Side-chain replacements in a minibinder against a restriction endonuclease

The target was a restriction endonuclease, a DNA-cutting enzyme, from Actinomycetes, or possibly one domain of it. Its site comprised exposed strands, neighbouring helices and connecting loops. All structures and binding effects described here came from computation, not measurement.

Target sequence: MDSMDVVADLDSRPVLVKLTPTEFEHLIRQLFEAIGMEAWNTQASKDEGVDAVAVSKDPVFNGECIIQAQRYSKLVGVESVQALAGVVEHKRAAKGILITTSWFGRASHDFARQHGRLQLIEGPELKYLIKEHLGKDVIPGPVPPKRPSR

Starting 69-residue minibinder: QDYIRIRPSDLLEVIARARASGSHSPKALRALRFLRRLFFGDDDRVDMSPEQRRALEREFEEAIRELAQ

Computed backbone of the complex, before any changes:
């Protein structure tokens, strides 16, 4: 089904925070597919049972990587990062990746660093990745207040 | 809340496809650099044995070197 080709619409709808959560999630799937990684939604059954035979090759890695796409217009609270950590532990995932249109605070970065299996991707990096791999100029959303920290 | 899954085991196939695409594929090179940083960045780790980690890192480095030439 190609009813949700978010990438094709980005020229006329470049502001990512105006996408629905489902549209944003689909965009992130398309991004990873353009990068070369097969990606699927959790709600889709793992229904390539035939693939299970073909992929029973050497288990070089433990588990899957879980990507959470969070369209947001404010600071993402550390509780979102902690929730992803919980999913990573519960599912025995190899890694958790939280991608947002906005940004994380110091507590979130510190938590992810201490946990060791979490990666955080903020709006500016997401914009870069979409340009590099999908060829689109997007506007993730509002930017964080400028800080005098240098 | 929904999330997206990818398999780290697919990384070896991604690397192999990038190498097969030829030495003049800047898009493949950038993809490999992003994926390498995603899985082996300074602050991040992937749950794998040290031997598996080194082997994958070597595959990334070799592929990136080839594509960057």
């Amino acid at each position: 089904m190609d009813s949700m080709d978010v990438v094709a619409d980005l020229d006329s709808r470049p502001v990512l925070v105006k996408l629905t959560p489902t549209e944003f999630e689909h965009l992130i799937r398309q991004l990873f597919e353009a990068i070369g990684m097969e990606a699927w939604n959790t709600q889709a059954s793992k229904d390539e049972g035939v693939d299970a035979v073909a992929v029973s090759k050497d288990p070089v890695f433990n588990g899957e990587c879980i990507i959470q796409a969070q369209r947001y217009s404010k600071l993402v609270g550390v509780e979102s990062v902690q929730a992803l950590a919980g999913v990573v532990e519960h599912k025995r995932a190899a890694k958790g990746i939280l991608i947002t249109t906005s940004w994380f605070g110091r507590a979130s970065h510190d938590f992810a660093r201490q946990h060791g299996r979490l990666q955080l991707i903020e709006g500016p990096e997401l914009k870069y990745l979409i340009k590099e791999h999908l060829g689109k100029d997007v506007i993730p959303g509002p930017v964080p207040p400028k800080r005098p920290s240098r | 809340q929904d999330y997206i899954r990818i398999r780290p085991s697919d990384l070896l196939e991604v690397i192999a496809r990038a190498r097969a695409s030829g030495s003049h594929s800047p898009k493949a090179l950038r993809a490999l650099r992003f994926l390498r940083r995603l899985f082996f960045g300074d602050d991040d780790r992937v749950d794998m044995s040290p031997e598996q980690r080194r082997a994958l890192e070597r595959e990334f480095e070799e592929a990136i070197r080839e594509l960057a030439q």

Each round was compared with the reference, the best design up to that point. Replaced residues belong to the binder, and the residues they touch belong to the target.

Round 1 changed alanine 31 to phenylalanine in the second helix, where the alanine rested against target Ile35. The variant looked like a worse binder in the predictions. No reliable pose emerged, and the ring may have been too large for this spot.

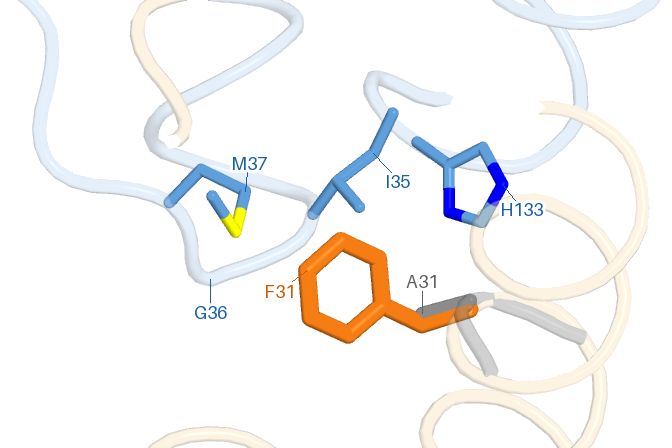
Alanine 31 to phenylalanine, laid onto the earlier pose near Ile35 and Met37, with the old side chain gray, the new one orange and target residues blue. The close-ups each come from a single predicted structure, whose polar contacts are dashed; only those that persist from model to model count as bonds in the text.

Round 2 changed arginine 5 to tyrosine in the binder's strand, where the arginine formed a salt bridge with target Glu64. The replacement pushed predicted binding sharply upward, and the variant became the reference. Tyr5 packed against Trp40, Thr42, Glu64 and Ile66 and made a backbone hydrogen bond with Trp40. Binder Val14 also reached Gly36, while binder Arg7 lost Glu64. Covering this partly nonpolar surface with a broad ring probably outweighed the lost charge pairs.

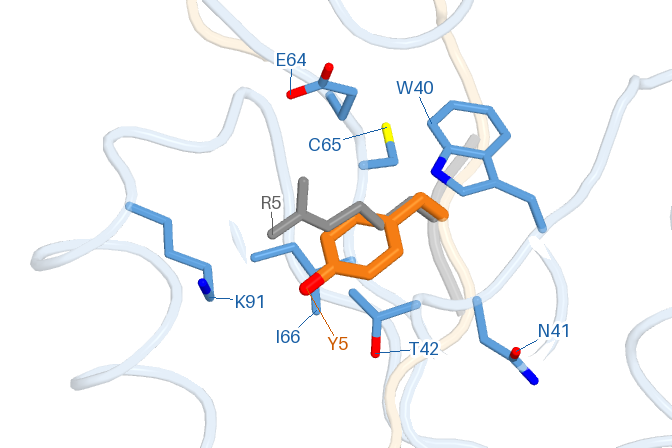
Arginine 5 to tyrosine, with target Trp40, Thr42, Glu64 and Ile66.

Round 3 changed aspartate 2 to serine and tyrosine 5 to valine. The loop aspartate lay against the like-charged target Glu25, and the tyrosine covered the Trp40 patch. In the computational screen, the pair was predicted to weaken binding greatly. Ser2 hydrogen-bonded to Glu25 and the Thr42 backbone, but Val5 no longer reached Thr42 or Ile66. The lost packing was a plausible cause, although this round could not separate the replacements.

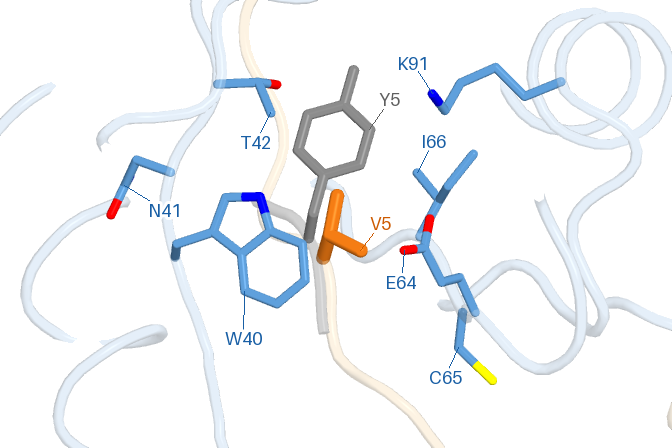
Tyrosine 5 to valine, with target Trp40, Thr42, Glu64 and Ile66.

Round 4 changed isoleucine 6 to leucine. This strand residue contacted target Phe32, Met37, Ala39, Cys65 and Ile67. With leucine, the modelled complex weakened considerably. The backbone hydrogen bond to Cys65 survived, but packing shrank to Cys65 and Ile67, and binder Tyr5 lost its packing on Trp40. Isoleucine's branch near the backbone likely suited both the strand and the pocket's shape.

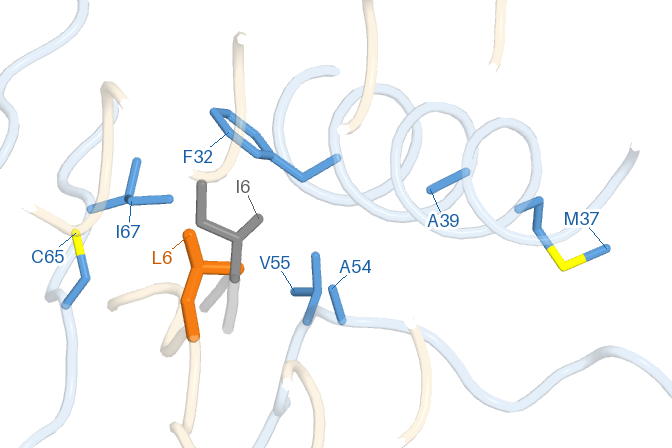
Isoleucine 6 to leucine, with target Phe32, Met37, Ala39, Cys65 and Ile67.

Round 5 changed isoleucine 4 to tryptophan and methionine 48 to leucine. The isoleucine sat against target Glu25, Ile28, Arg29 and Ile67, pairing its backbone with Ile67, while the loop methionine touched Phe61. The variant looked like a much worse binder in the predictions and had no dependable pose. Tryptophan may have crowded the space between target helix and strand, but neither replacement was tested alone.

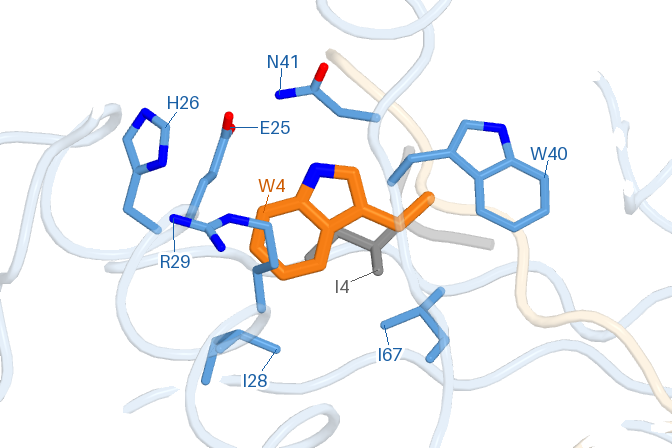
Isoleucine 4 to tryptophan, with target Glu25, Ile28, Arg29 and Ile67.

Round 6 changed tyrosine 3 to threonine. The tyrosine, just before the strand, lay across target Ile66, Gln68 and Val87. The replacement drove predicted binding steeply downward. The binder could not be placed with confidence, perhaps because threonine was too short to span this surface.

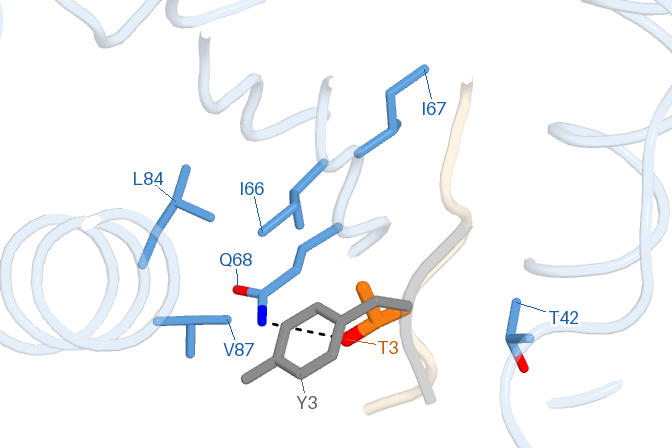
Tyrosine 3 to threonine, with target Ile66, Gln68 and Val87.

Round 7 changed tyrosine 3 to lysine and arginine 45 to glutamine. The tyrosine covered that same surface, while the loop arginine only grazed target Gly116 and Arg117. The pair was predicted to weaken binding greatly, and the pose was again uncertain. A flexible, charged lysine was probably a poor substitute for the ring, though the glutamine could also have contributed.

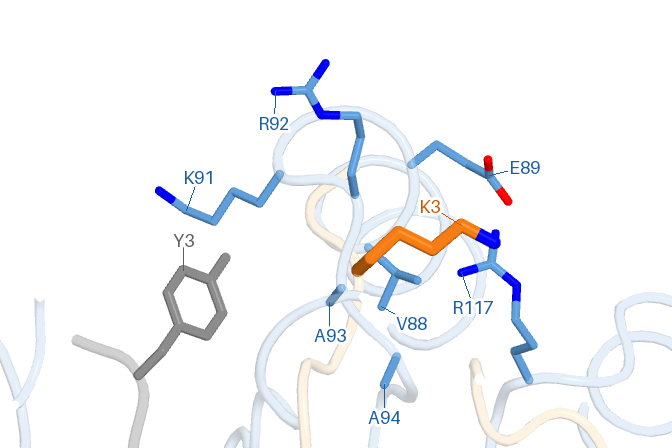
Tyrosine 3 to lysine, laid onto the earlier pose, with target Val88, Lys91 and Ala94.

Round 8 changed tyrosine 5 to valine on its own, at the patch formed by target Trp40, Thr42, Glu64 and Ile66. Owing to this replacement, the modelled complex weakened. Val5 kept the backbone hydrogen bond and touched Trp40 and Glu64, but lost Thr42 and Ile66. This suggested that the ring added something beyond strand pairing.

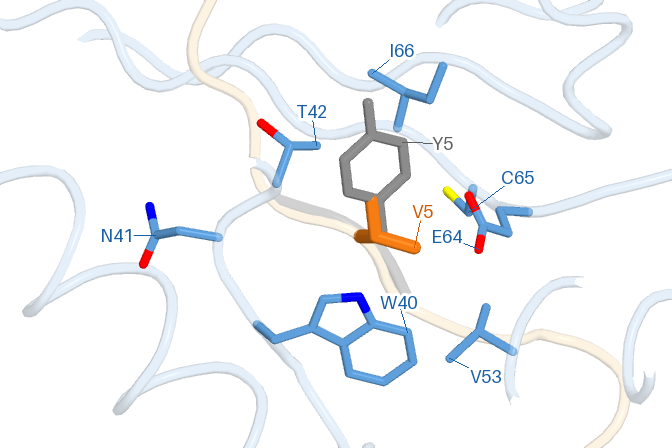
Tyrosine 5 to valine, with target Trp40, Thr42, Glu64 and Ile66.

Round 9 changed isoleucine 4 to valine and tyrosine 5 to threonine. These strand neighbours faced target Ile28 and Ile67, and Trp40 and Ile66, respectively. The variant looked far worse as a predicted binder and yielded no trustworthy pose. Both new residues favor strands, so the combined loss of side-chain surface was a likelier explanation than backbone preference.

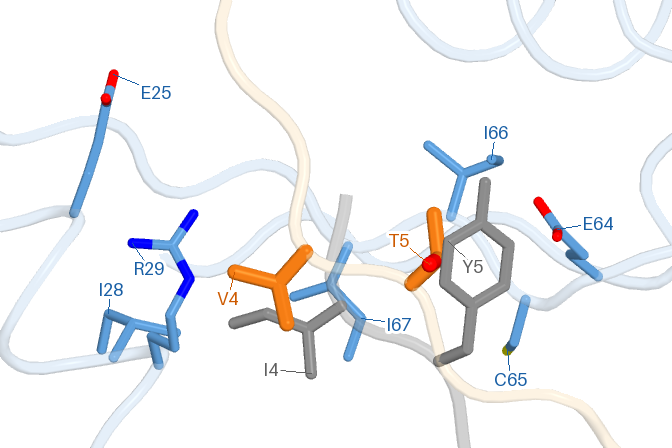
Isoleucine 4 to valine and tyrosine 5 to threonine, with target Ile28, Arg29, Ile66 and Ile67.

Round 10 changed leucine 11 to valine and arginine 45 to methionine. The leucine, in the first helix, packed against target Met37, and the arginine brushed Gly116 and Arg117. Together the replacements pushed expected binding far downward. Neither new residue held a steady contact. Binder Ile6 and Val14 also lost Met37, and binder Arg17 lost its hydrogen bond to Gly36. The shorter valine may have loosened this cluster, but its effect was not isolated.

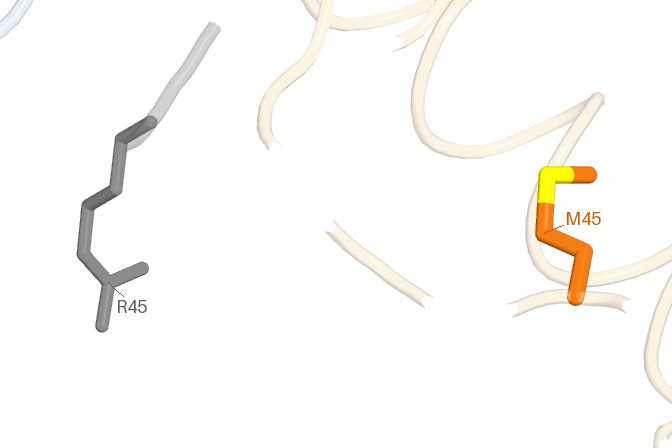
Arginine 45 to methionine, with the old binder laid onto the new pose and no target residue near enough to draw.

Round 11 changed only leucine 11 to histidine, again at the contact with target Met37. The screen predicted much weaker binding and gave no reliable pose. A polar ring probably fitted poorly among the nonpolar side chains gathered around the methionine.

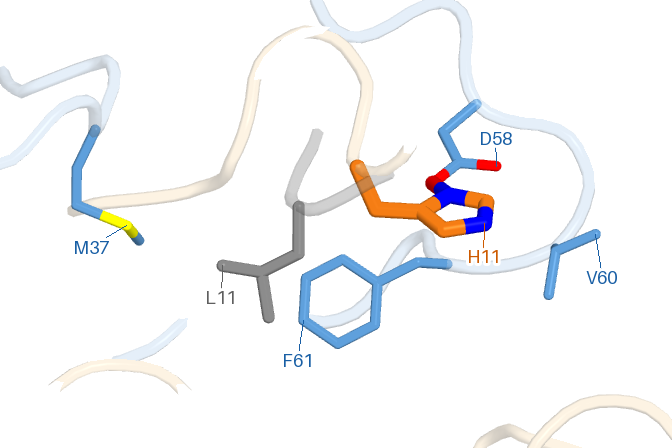
Leucine 11 to histidine, with target Met37, Val60 and Phe61.

Round 12 changed aspartate 2 to serine and aspartate 44 to serine. The first aspartate lay beside target Glu25, and the second, also in a loop, had no steady partner. With both replacements, the modelled complex strengthened, and this variant became the reference. Ser2 hydrogen-bonded to Glu25 and Ser44 to Lys95. Relief of charge repulsion and the new bonds could each have helped. Ser2 had also appeared in round 3, so neither serine could be credited alone.

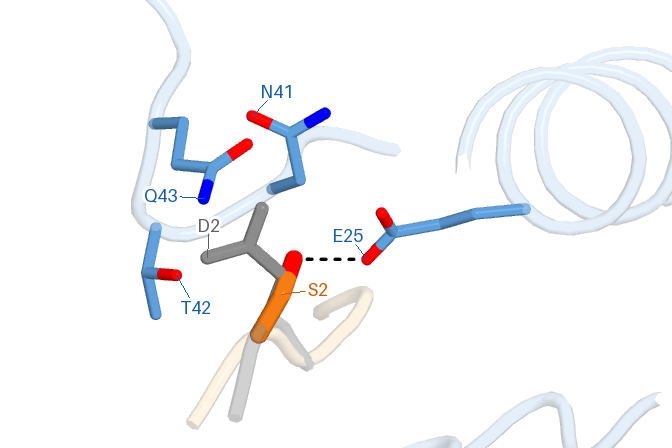
Aspartate 2 to serine, with target Glu25, Thr42 and Gln43.

Round 13 changed tyrosine 3 to threonine in the new reference, where the ring still touched target Ile66, Gln68 and Val87. The variant looked like a worse binder in the predictions. This time a pose was obtained, in which Thr3 reached only Ile66, supporting the inference that this position needed a larger side chain.

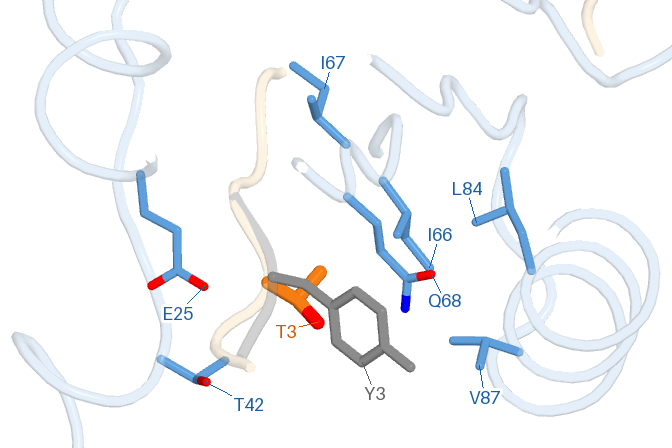
Tyrosine 3 to threonine, with target Ile66, Gln68, Leu84 and Val87.

Round 14 changed tyrosine 5 to valine and valine 46 to leucine. The tyrosine covered the Trp40 patch, and the loop valine touched target Ala94. The pair moved predicted binding downward. Val5 kept Trp40, Thr42 and Glu64 but lost Ile66, while Leu46 packed against Lys95 instead of Ala94. Loss of Ile66 was common to every Val5 variant, although the leucine's share remained unknown.

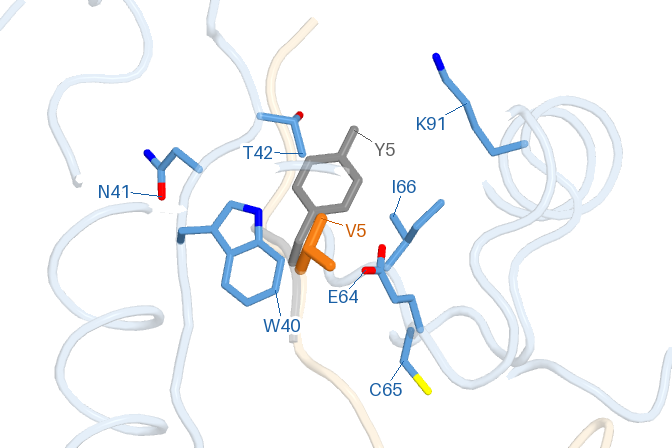
Tyrosine 5 to valine, with target Trp40, Thr42, Glu64 and Ile66.

Round 15 changed arginine 7 to proline, just after the strand. The arginine formed a salt bridge with target Glu38 and lay against Trp40, near the like-charged Lys57. The replacement was predicted to weaken binding greatly. Pro7 only skimmed Glu64, the pose shifted, and binder Tyr5 lost its packing on Trp40 and Thr42. Proline removed the charge pair and probably constrained the adjoining backbone.

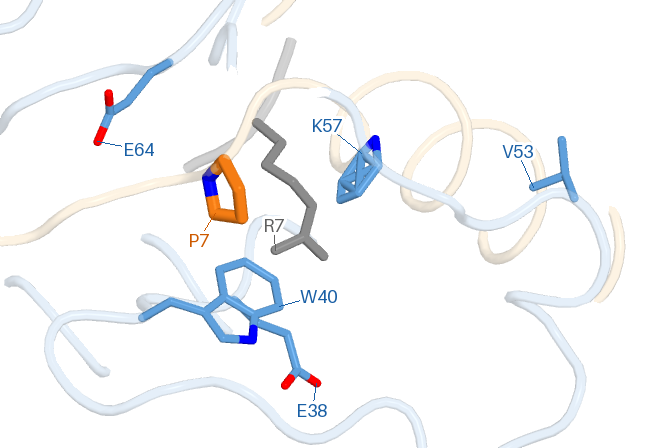
Arginine 7 to proline, with target Glu38, Trp40, Lys57 and Glu64.

Round 16 changed valine 14 to isoleucine and methionine 48 to phenylalanine. The valine, in the first helix, touched target Gly36 and Met37, while the methionine had no steady contact in this reference. The modelled complex weakened substantially. The binder moved, bringing Ile14 against Gly36, Trp40 and Ala52, and Phe48 against Cys65 and Ala94. Binder Tyr5 lost its backbone bond and packing with Trp40. Either larger side chain could have displaced the strand.

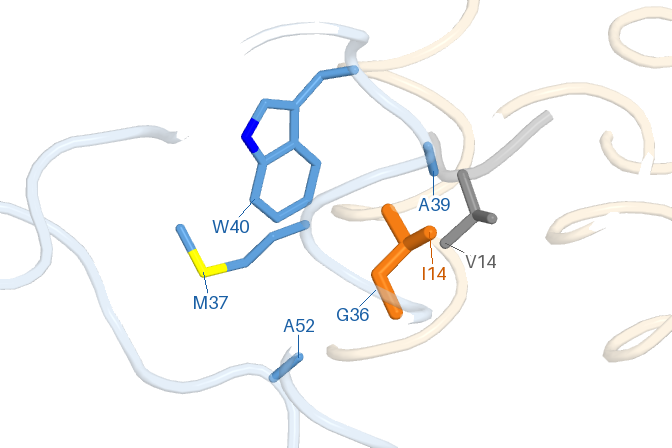
Valine 14 to isoleucine, with target Gly36, Met37, Trp40 and Ala52.

Round 17 changed phenylalanine 34 to proline in the second helix, where the ring nestled among target Phe32, Ile35, Ile121 and Leu129. The variant looked like a far worse binder in the predictions. Pro34 made only glancing contact with Leu129 and His133. It left the hydrophobic pocket largely empty and may also have distorted the helix.

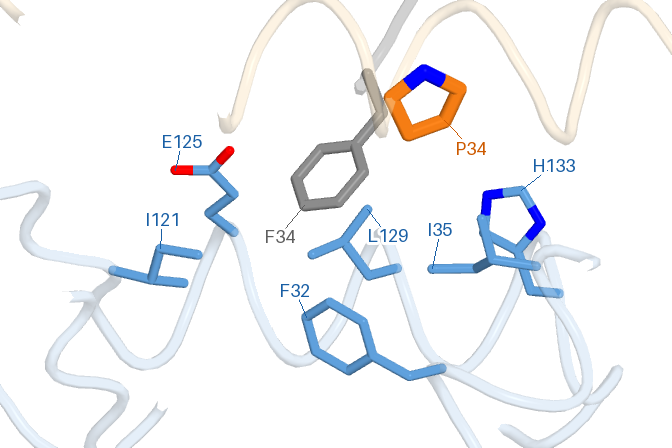
Phenylalanine 34 to proline, with target Phe32, Ile35, Ile121 and Leu129.

The best design was that of round 12, which carried arginine 5 to tyrosine, aspartate 2 to serine and aspartate 44 to serine. It had a confidently modelled interface and was predicted to bind far better than the starting design.

Final sequence: QSYIYIRPSDLLEVIARARASGSHSPKALRALRFLRRLFFGDDSRVDMSPEQRRALEREFEEAIRELAQ

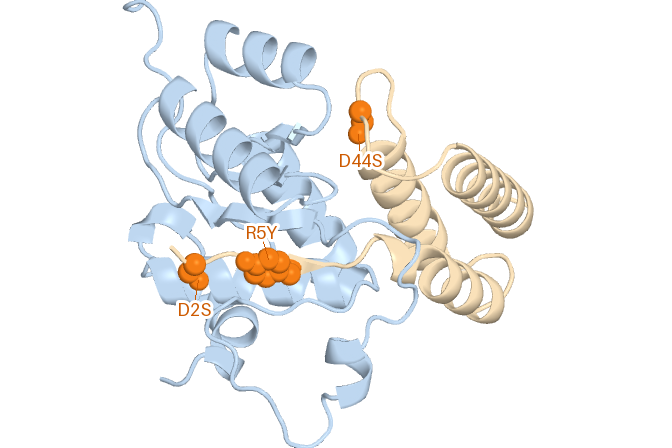
The whole final complex, with the target pale blue, the binder pale orange and side chains that differ from the start as orange spheres.

Overall, the predictions favored a binder strand whose backbone paired with target Trp40, Cys65 and Ile67. They favored tyrosine at binder positions 3 and 5, on either side of target Ile66, and isoleucine at 4 and 6, although position 4 was only varied in combination. Binder Arg7 supplied a positive partner for target Glu38. In the binder's helices, the preferred residues were leucine at 11 against target Met37, a small alanine at 31 against Ile35, and phenylalanine at 34 in the pocket by Phe32. At the edges, serines at 2 and 44 were favored as a pair, hydrogen-bonding to target Glu25 and Lys95. The predictions argued against shrinking either tyrosine, reshaping Ile6, placing a polar ring at 11 or a bulky one at 31, and introducing proline at 7 or 34.